The target is a bacterial transporter.

Target sequence: MKNHQIPLALLAACLTMATSVSHAEVVVTGAWVRATVPNQQATGAFMQLLSKTDTTLVSARSDIAGVVEVHEMKMENDVMRMRAVDGLKLPANQPVELKSGGYHLMMMDLKKQLKAGREAQITLTFKNANGESETTYVHAPVALTKPKR

Starting minibinder: MKIELKLIGKLDEDLYIFKYKDDKGKIEYVAMSKKQFKKIMDKYEVPEGENIEFDLENEELKEILEAR

Predicted starting complex, target first:
């Protein structure tokens, strides 16, 4: 038995009882960052997110970018628009894909060219319904096109 | 009103990212396919694939972005 999850496993209960409660961790798969040319200011990062419990992706950061935001790209009145969102909900046991043409990470104010074959580190922060935060570190290959998995 | 449309990146093989400031000074992000991007490049004779800033009439930008 690797993890014990209490069906009503709220992290607040762990604080009062000093009991060990397994958090639902967000599983990240298929992560990658699009490679850039020199002096390019922004790029996208893409991945699949899966959580066993309801949580929300509330922020992201990376040492290679001044700003990382969750953006939604949406066709509105025949115009392709992208807007930052304050949080991306991850419903329990439902994969959420970050992809071009949908939700994705915009990495902006890039500090250096992202060359294919290198790796980027992305830090994701999630917040559950109890207001508890969890951090996941993602090592994403930099590639010209989506890597095969 | 003319706006400065700045190419800032690429999300996919056929999806280019531009930013501009709207009338209220808010940063807006739009995406263009290669077809839309080529229309802009041909009209203004700008080399493909470079970071550029150029003036566009706001109505022209809307027409290009809405042309799909």
């Amino acid at each position: 038995m690797k993890n014990h999850q209490i069906p009503l496993a709220l992290l607040a209960a762990c604080l009062t009882m000093a009991t060990s409660v397994s958090h639902a961790e967000v599983v990240v798969t298929g992560a990658w960052v699009r490679a850039t040319v020199p002096n390019q200011q922004a790029t996208g990062a893409f991945m699949q997110l899966l959580s066993k419990t309801d949580t929300t992706l509330v922020s992201a950061r990376s040492d290679i970018a001044g700003v990382v935001e969750v953006h939604e790209m949406k066709m509105e009145n025949d115009v392709m628009r992208m807007r930052a969102v304050d949080g991306l909900k991850l419903p329990a046991n439902q994969p959420v894909e970050l992809k071009s043409g949908g939700y994705h990470l915009m990495m902006m104010d890039l500090k250096k060219q992202l060359k294919a074959g290198r790796e980027a580190q992305i830090t994701l922060t999630f917040k559950n319904a109890n207001g508890e935060s969890e951090t996941t570190y993602v090592h994403a290959p930099v590639a010209l096109t989506k890597p095969k998995r | 009103m003319k706006i400065e449309l700045k190419l800032i990146g690429k999300l996919d093989e056929d999806l280019y990212i531009f930013k501009y400031k709207d009338d209220k000074g808010k940063i807006e992000y739009v995406a263009m396919s290669k077809k839309q991007f080529k229309k802009i490049m041909d009209k203004y004779e700008v080399p493909e694939g470079e970071n550029i800033e150029f003036d566009l009439e706001n109505e022209e930008l809307k027409e290009i972005l809405e042309a799909r």

All structures and outcomes here are computed rather than measured, with each effect judged by comparing predicted interfaces.

Round 1 is K10Q/Q36Y. Binder Lys10, on strand 1, grazes target Arg34, Gln40 and Thr43, while Gln36, on helix 1, has no steady contact. With these mutations, predicted binding stays about the same, and the parent is kept. Gln10 rests against target Arg34 and Tyr36 against target Asp78 and Val79, but binder Asp12 loses its salt bridge to Arg34, so gains and losses may cancel.

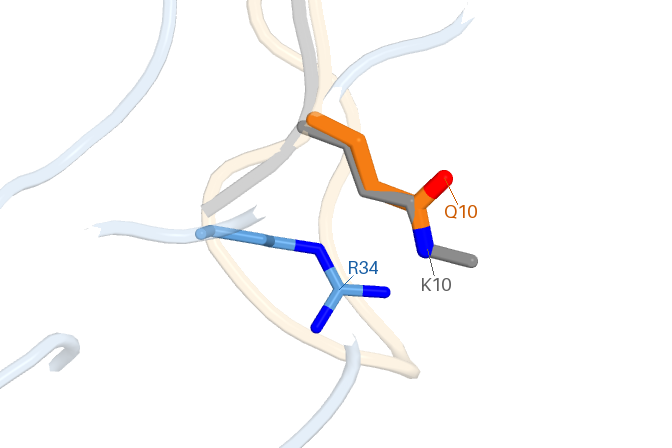
K10Q beside target Arg34, with the old side chain gray, the new one orange and the target's residues blue. Only one of the repeated predictions is pictured each time, with dashes for its possible hydrogen bonds; the text follows the consensus of the predictions, so the two can differ.

Round 2 is G9W/A31W. Binder Gly9 brushes target Gln40 and Ala42; Ala31, on strand 3, sits against target Met73 and Met80 and pairs backbones with the latter. Predicted affinity falls far below the parent's. No reliable pose emerges, plausibly because one or both sites lack room for an indole.

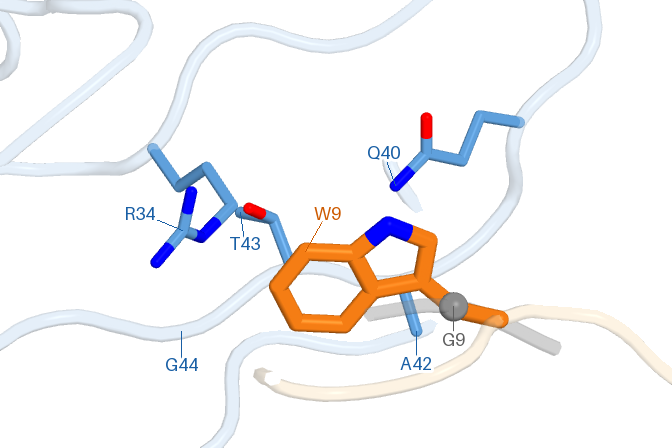
G9W with target Arg34, Gln40, Ala42, Thr43 and Gly44.

Round 3 tries K19H/Y29W. Binder Lys19 has no steady contact, but Tyr29 lies on target His71, Met82 and Met108, with a backbone hydrogen bond to Met82. The variant is predicted to lower affinity. Trp29 keeps those contacts and His19 adds none, leaving the cause unclear, though binder Lys26 now approaches the like charge of target Arg83.

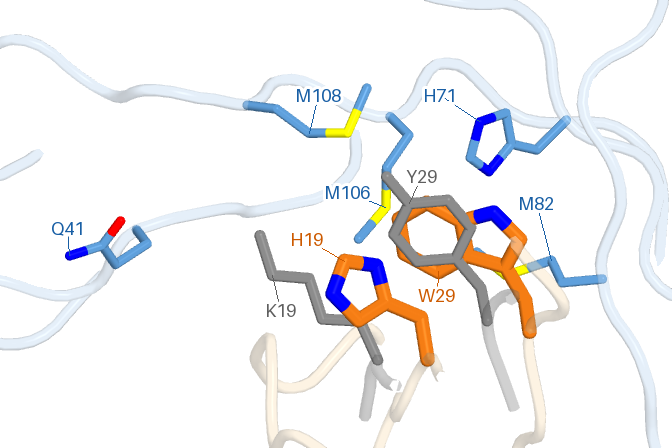
K19H/Y29W with target Gln41, His71, Met82, Met106 and Met108.

Round 4 is L11F/D22N. Binder Leu11 nestles against target His104 and Met106, its backbone bonded to target Arg34; Asp22, on strand 2, has no lasting partner. If both are mutated, binding is expected to weaken sharply. The binder cannot be placed with confidence, so contacts offer no explanation.

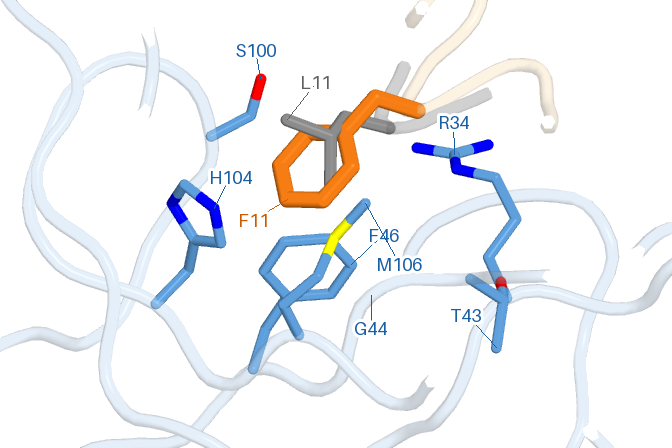
L11F amid target Arg34, Phe46, His104 and Met106.

Round 5 brings E13M/Y29F. Binder Glu13, in a loop, skims target Arg34, and binder Tyr29 covers target His71, Met82 and Met108. Computed affinity stands below the parent's. Met13 reaches target Thr145 and Phe29 retains the tyrosine's contacts. The missing hydroxyl or the lost charge might matter, but neither is isolated.

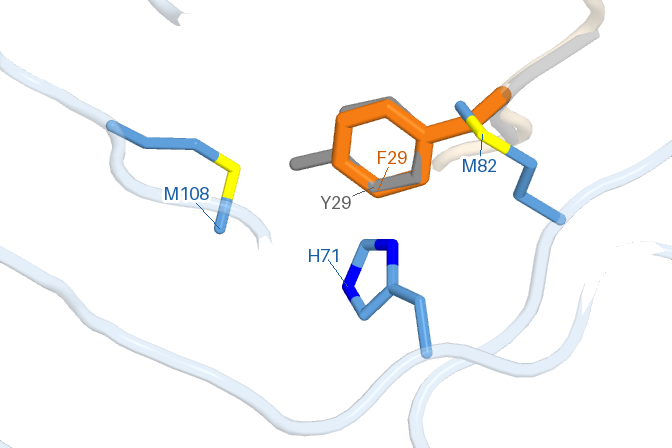
Y29F against target His71, Met82 and Met108.

Round 6 is A31Q/E66K. Binder Ala31 meets target Met73 and Met80, and Glu66, in the binder's tail, leans on target Val79. The pair is predicted to lower affinity greatly. Again no dependable pose appears. Both enlargements of Ala31 end this way, suggesting a tight site, although neither comes alone.

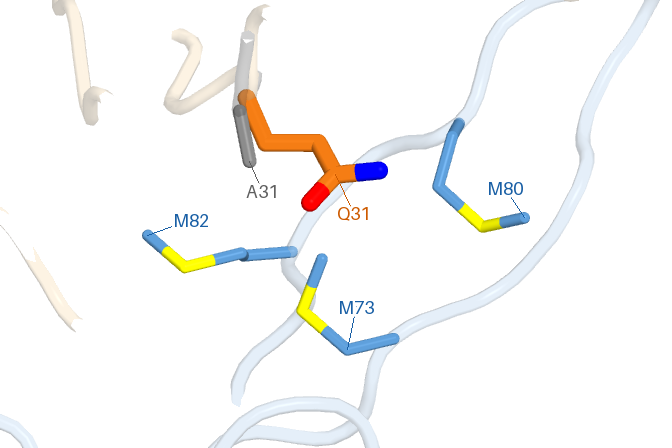
A31Q with target Met73, Met80 and Met82.

Round 7 tries L11F/N51D. Binder Leu11 lies against target His104 and Met106, while binder loop residue Asn51 just reaches target Asn39. With these mutations, modelled binding weakens. Phe11 keeps the leucine's contacts and adds target Thr43, Gly44, Phe46 and Met82. Since both Phe11 variants lose, the ring may touch more while fitting less comfortably.

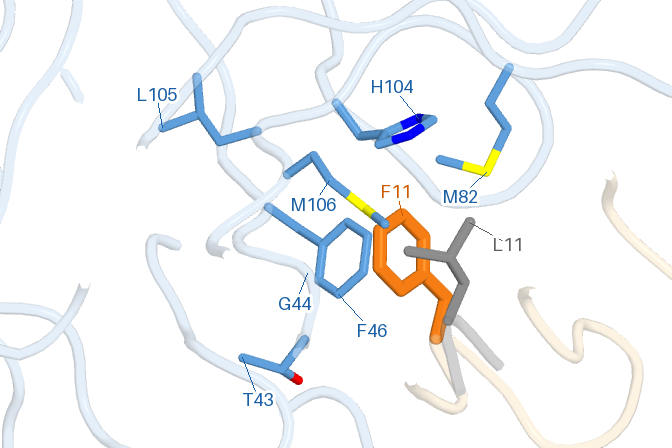
L11F among target Thr43, Gly44, Phe46, Met82, His104 and Met106.

Round 8 is K10Q/E66N. Binder Lys10 grazes target Arg34, Gln40 and Thr43, and binder Glu66 touches target Val79. Predicted affinity rises above the parent's, making this the new parent. Gln10 settles on Arg34, Asn66 lets go of Val79, and binder Glu28 forms a salt bridge with target Arg83. Removing a positive charge near Arg34 seems sensible, yet K10Q gave no net gain alongside Q36Y, so it cannot take sole credit.

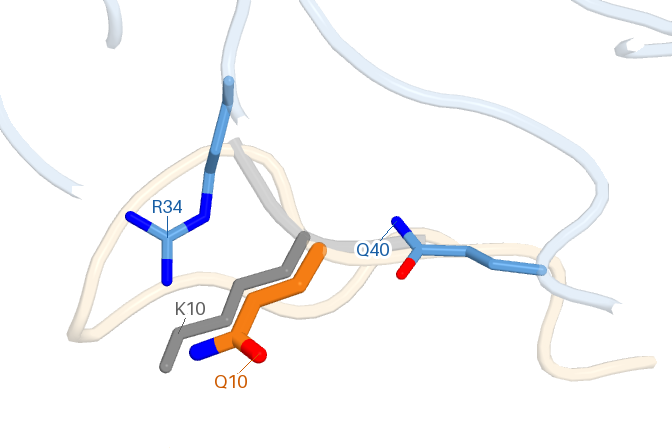
K10Q with target Arg34 and Gln40.

Round 9 brings L15E/E63F. Binder Leu15, on strand 2, contacts target Met73; Glu63, on helix 2, has no steady contact. The variant is predicted to be strongly affinity-lowering. Glu15 only skims target Met73 and Ser100, and Phe63 finds no partner. A carboxylate is probably a poor substitute for leucine against methionine.

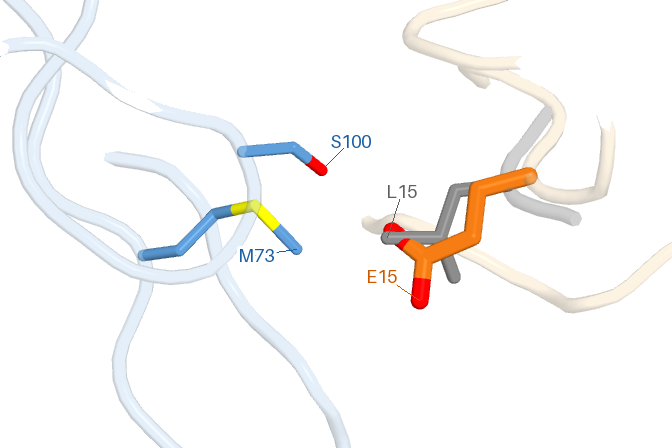
L15E near target Met73 and Ser100.

Round 10 is E13N/R68L. Binder Glu13 brushes target Arg34 and Thr145, and the binder's terminal Arg68 has no stable contact in this parent. If both change, binding is expected to weaken. Asn13 gains a hydrogen bond to Arg34 and Leu68 stays unengaged. A negative charge near that arginine may be worth more than the new bond.

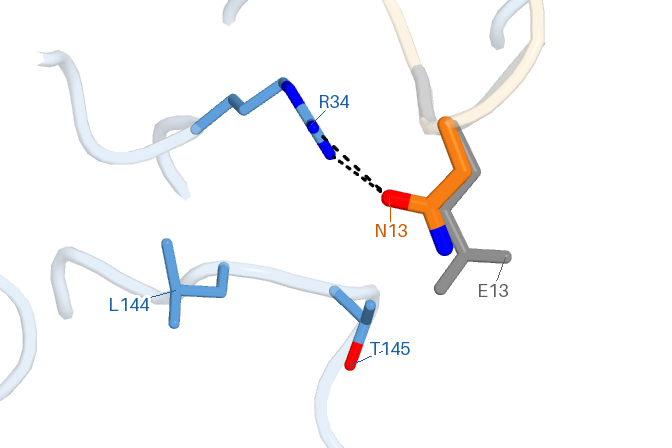
E13N with target Arg34, Leu144 and Thr145.

Round 11 tries G9N/I64F. Binder Gly9 lightly touches target Gln40 and Ala42, while Ile64, on helix 2, has no lasting partner. Computed affinity drops below the parent's. Phe64 adds no contact, whereas Asn9 bonds to Gln40 and meets target Ala42, Thr43 and Met106. However, binder Ile8 loses its backbone hydrogen bonds to target Gln41 and Ala42. A side chain at position 9 may pry this pairing apart, which also fits the tryptophan result.

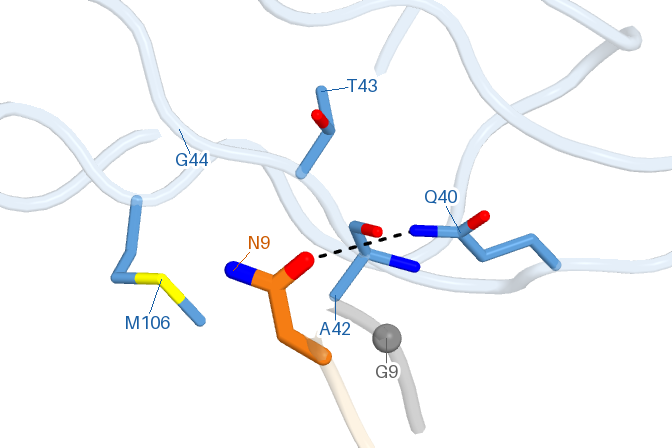
G9N with target Gln40, Ala42, Thr43, Gly44 and Met106.

Round 12 is I8Y/I17Y. Binder Ile8 runs along target Gln41 and Ala42, and Ile17, on strand 2, rests on target Met82 and Met106. The prediction is a large loss of affinity. Both tyrosines keep these contacts and Tyr8 adds target Met108, but binder Ala31 parts from Met82. The extra bulk may hold the surfaces apart.

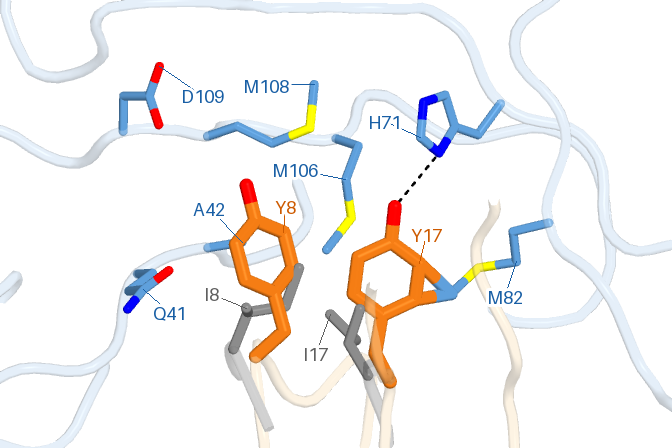
I8Y/I17Y with target Gln41, Ala42, Met82, Met106 and Met108.

Round 13 puts E28R/V30N on strand 3. Binder Glu28 is salt-bridged to target Arg83, and binder Val30 lies against target Val79 and Arg81. With these mutations, predicted binding weakens greatly. Arg28 loses the bridge, Asn30 makes only glancing contacts, and binder Tyr20 loses its hydrogen bond to Arg81. Charge repulsion and asparagine's poor strand propensity could both contribute.

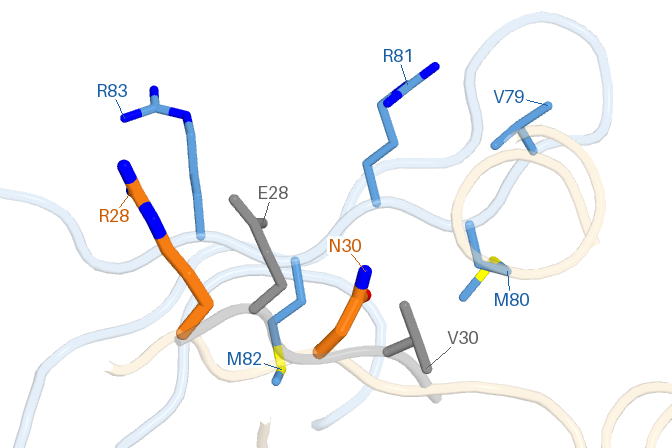
E28R/V30N alongside target Val79 through Arg83.

Round 14 is M32I/A67N. Neither binder Met32, on strand 3, nor Ala67, in the tail, steadily touches the target. Modelled affinity stands above the parent's, and both mutations are carried forward. The new residues make no steady contact either, though binder Ile17 gains target Ala42. Contacts explain little here; perhaps the β-branched isoleucine steadies its strand.

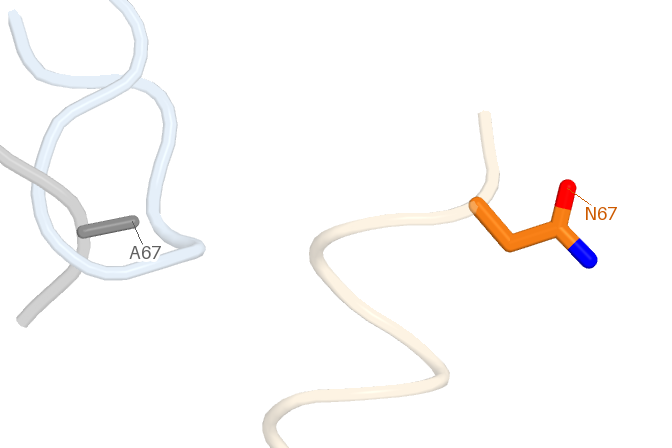
A67N, with the old binder laid onto the new pose and no target residue near enough to draw.

Round 15 tries Q10E/I17F. Binder Gln10 leans on target Arg34, and binder Ile17 on target Ala42, Met82 and Met106. The variant is predicted to lower affinity sharply. Glu10 forms a salt bridge with Arg34 and Phe17 keeps its neighbours, but binder Glu28 loses a bridge to target Arg81. Binder Ala31 also leaves Met82, as it did with Tyr17, hinting that a ring at position 17 is too large.

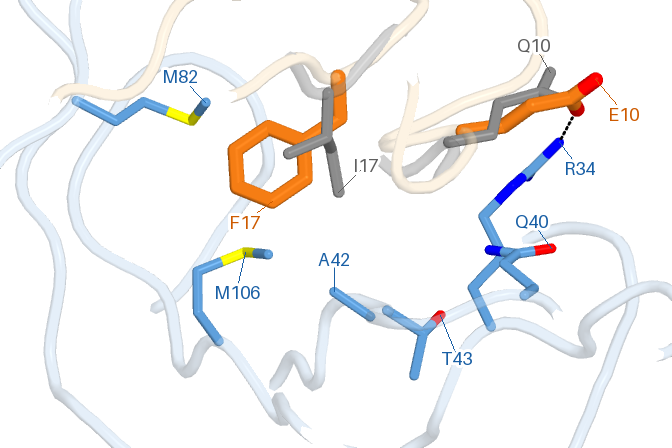
Q10E/I17F with target Arg34, Ala42, Met82 and Met106.

Round 16 is Q10L/E13H. Binder Gln10 contacts target Arg34, and binder Glu13 now rests on target Thr145. If both are replaced, binding is expected to weaken. Leu10 stays on Arg34, while His13 leaves Thr145 and merely grazes the arginine. Every variant lacking Glu13 loses, consistent with a useful acid there, though each carries a second mutation.

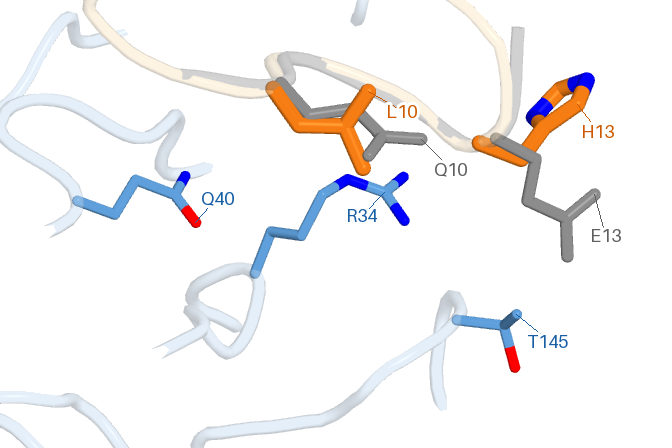
Q10L/E13H with target Arg34, Gln40 and Thr145.

Round 17 brings E50D/E53T. Binder Glu50, in a loop, and Glu53, on strand 4, have no steady target contacts. Predicted affinity exceeds the parent's, and the pair is kept. Asp50 only brushes target Pro38 and Asn39, and Thr53 remains unengaged. Elsewhere, binder Leu15 gains target Met80, binder Leu65 regains target Val79, and binder Asn67 pairs backbones with target Asp78, while a few other contacts lapse. The benefit is probably indirect.

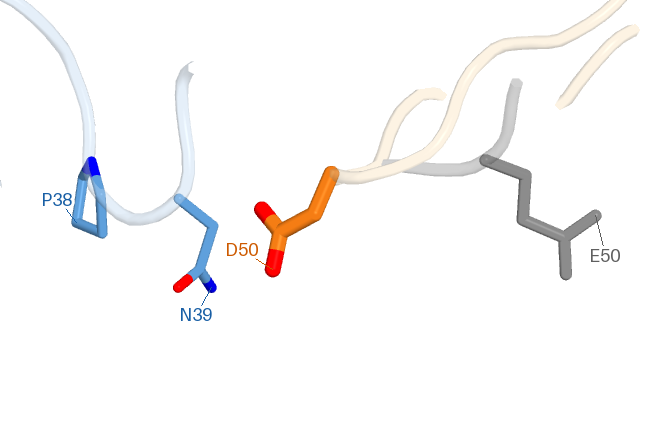
E50D near target Pro38 and Asn39, with the old binder laid onto the new pose.

The best design overall carries K10Q/M32I/E50D/E53T/E66N/A67N. It is predicted to bind far better than the starting design, with a confidently modelled interface.

Final sequence: MKIELKLIGQLDEDLYIFKYKDDKGKIEYVAISKKQFKKIMDKYEVPEGDNITFDLENEELKEILNNR

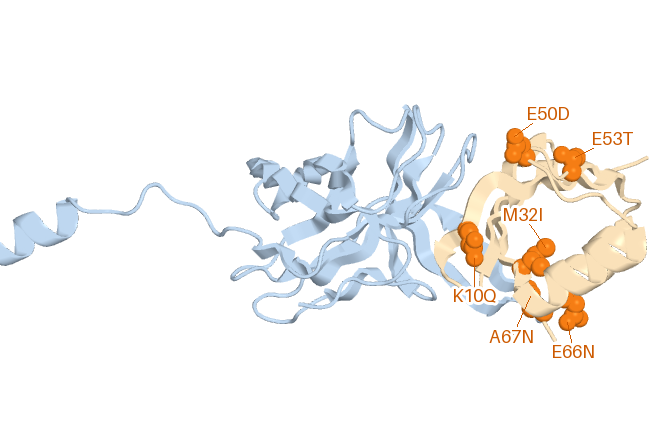
The final complex, with the target pale blue, the binder pale orange and side chains that differ from the start as orange spheres.

The predictions favor a binder that pairs backbones with this target in two main places: binder Ile8 with target Gln41 and Ala42, and binder Tyr29 and Ala31 with target Met82 and Met80. That close approach seems to need glycine at binder position 9 and alanine at 31. The methionine-rich surface and its surroundings suit medium aliphatic side chains, with binder Leu15 on target Met73 and Met80, Ile17 on target Met106, and Leu11 on target Phe46 and His104. Tyrosine is the favored ring at binder position 29, over target His71, Met82 and Met108.

Around this core, the models favor polar partners: binder Glu28 for target Arg81 and Arg83, Tyr20 for target Arg81, Gln10 for target Arg34, Asp12 for target Ser100, and Glu13 beside target Thr145. Modest changes in the binder's periphery are worth exploring, since every predicted gain includes some. The models disfavor aromatic rings at binder positions 8, 11 and 17, larger residues at 9 and 31, polar ones at 15 and 30, and a positive charge at 28. Because all mutations come in pairs, these preferences remain inferences.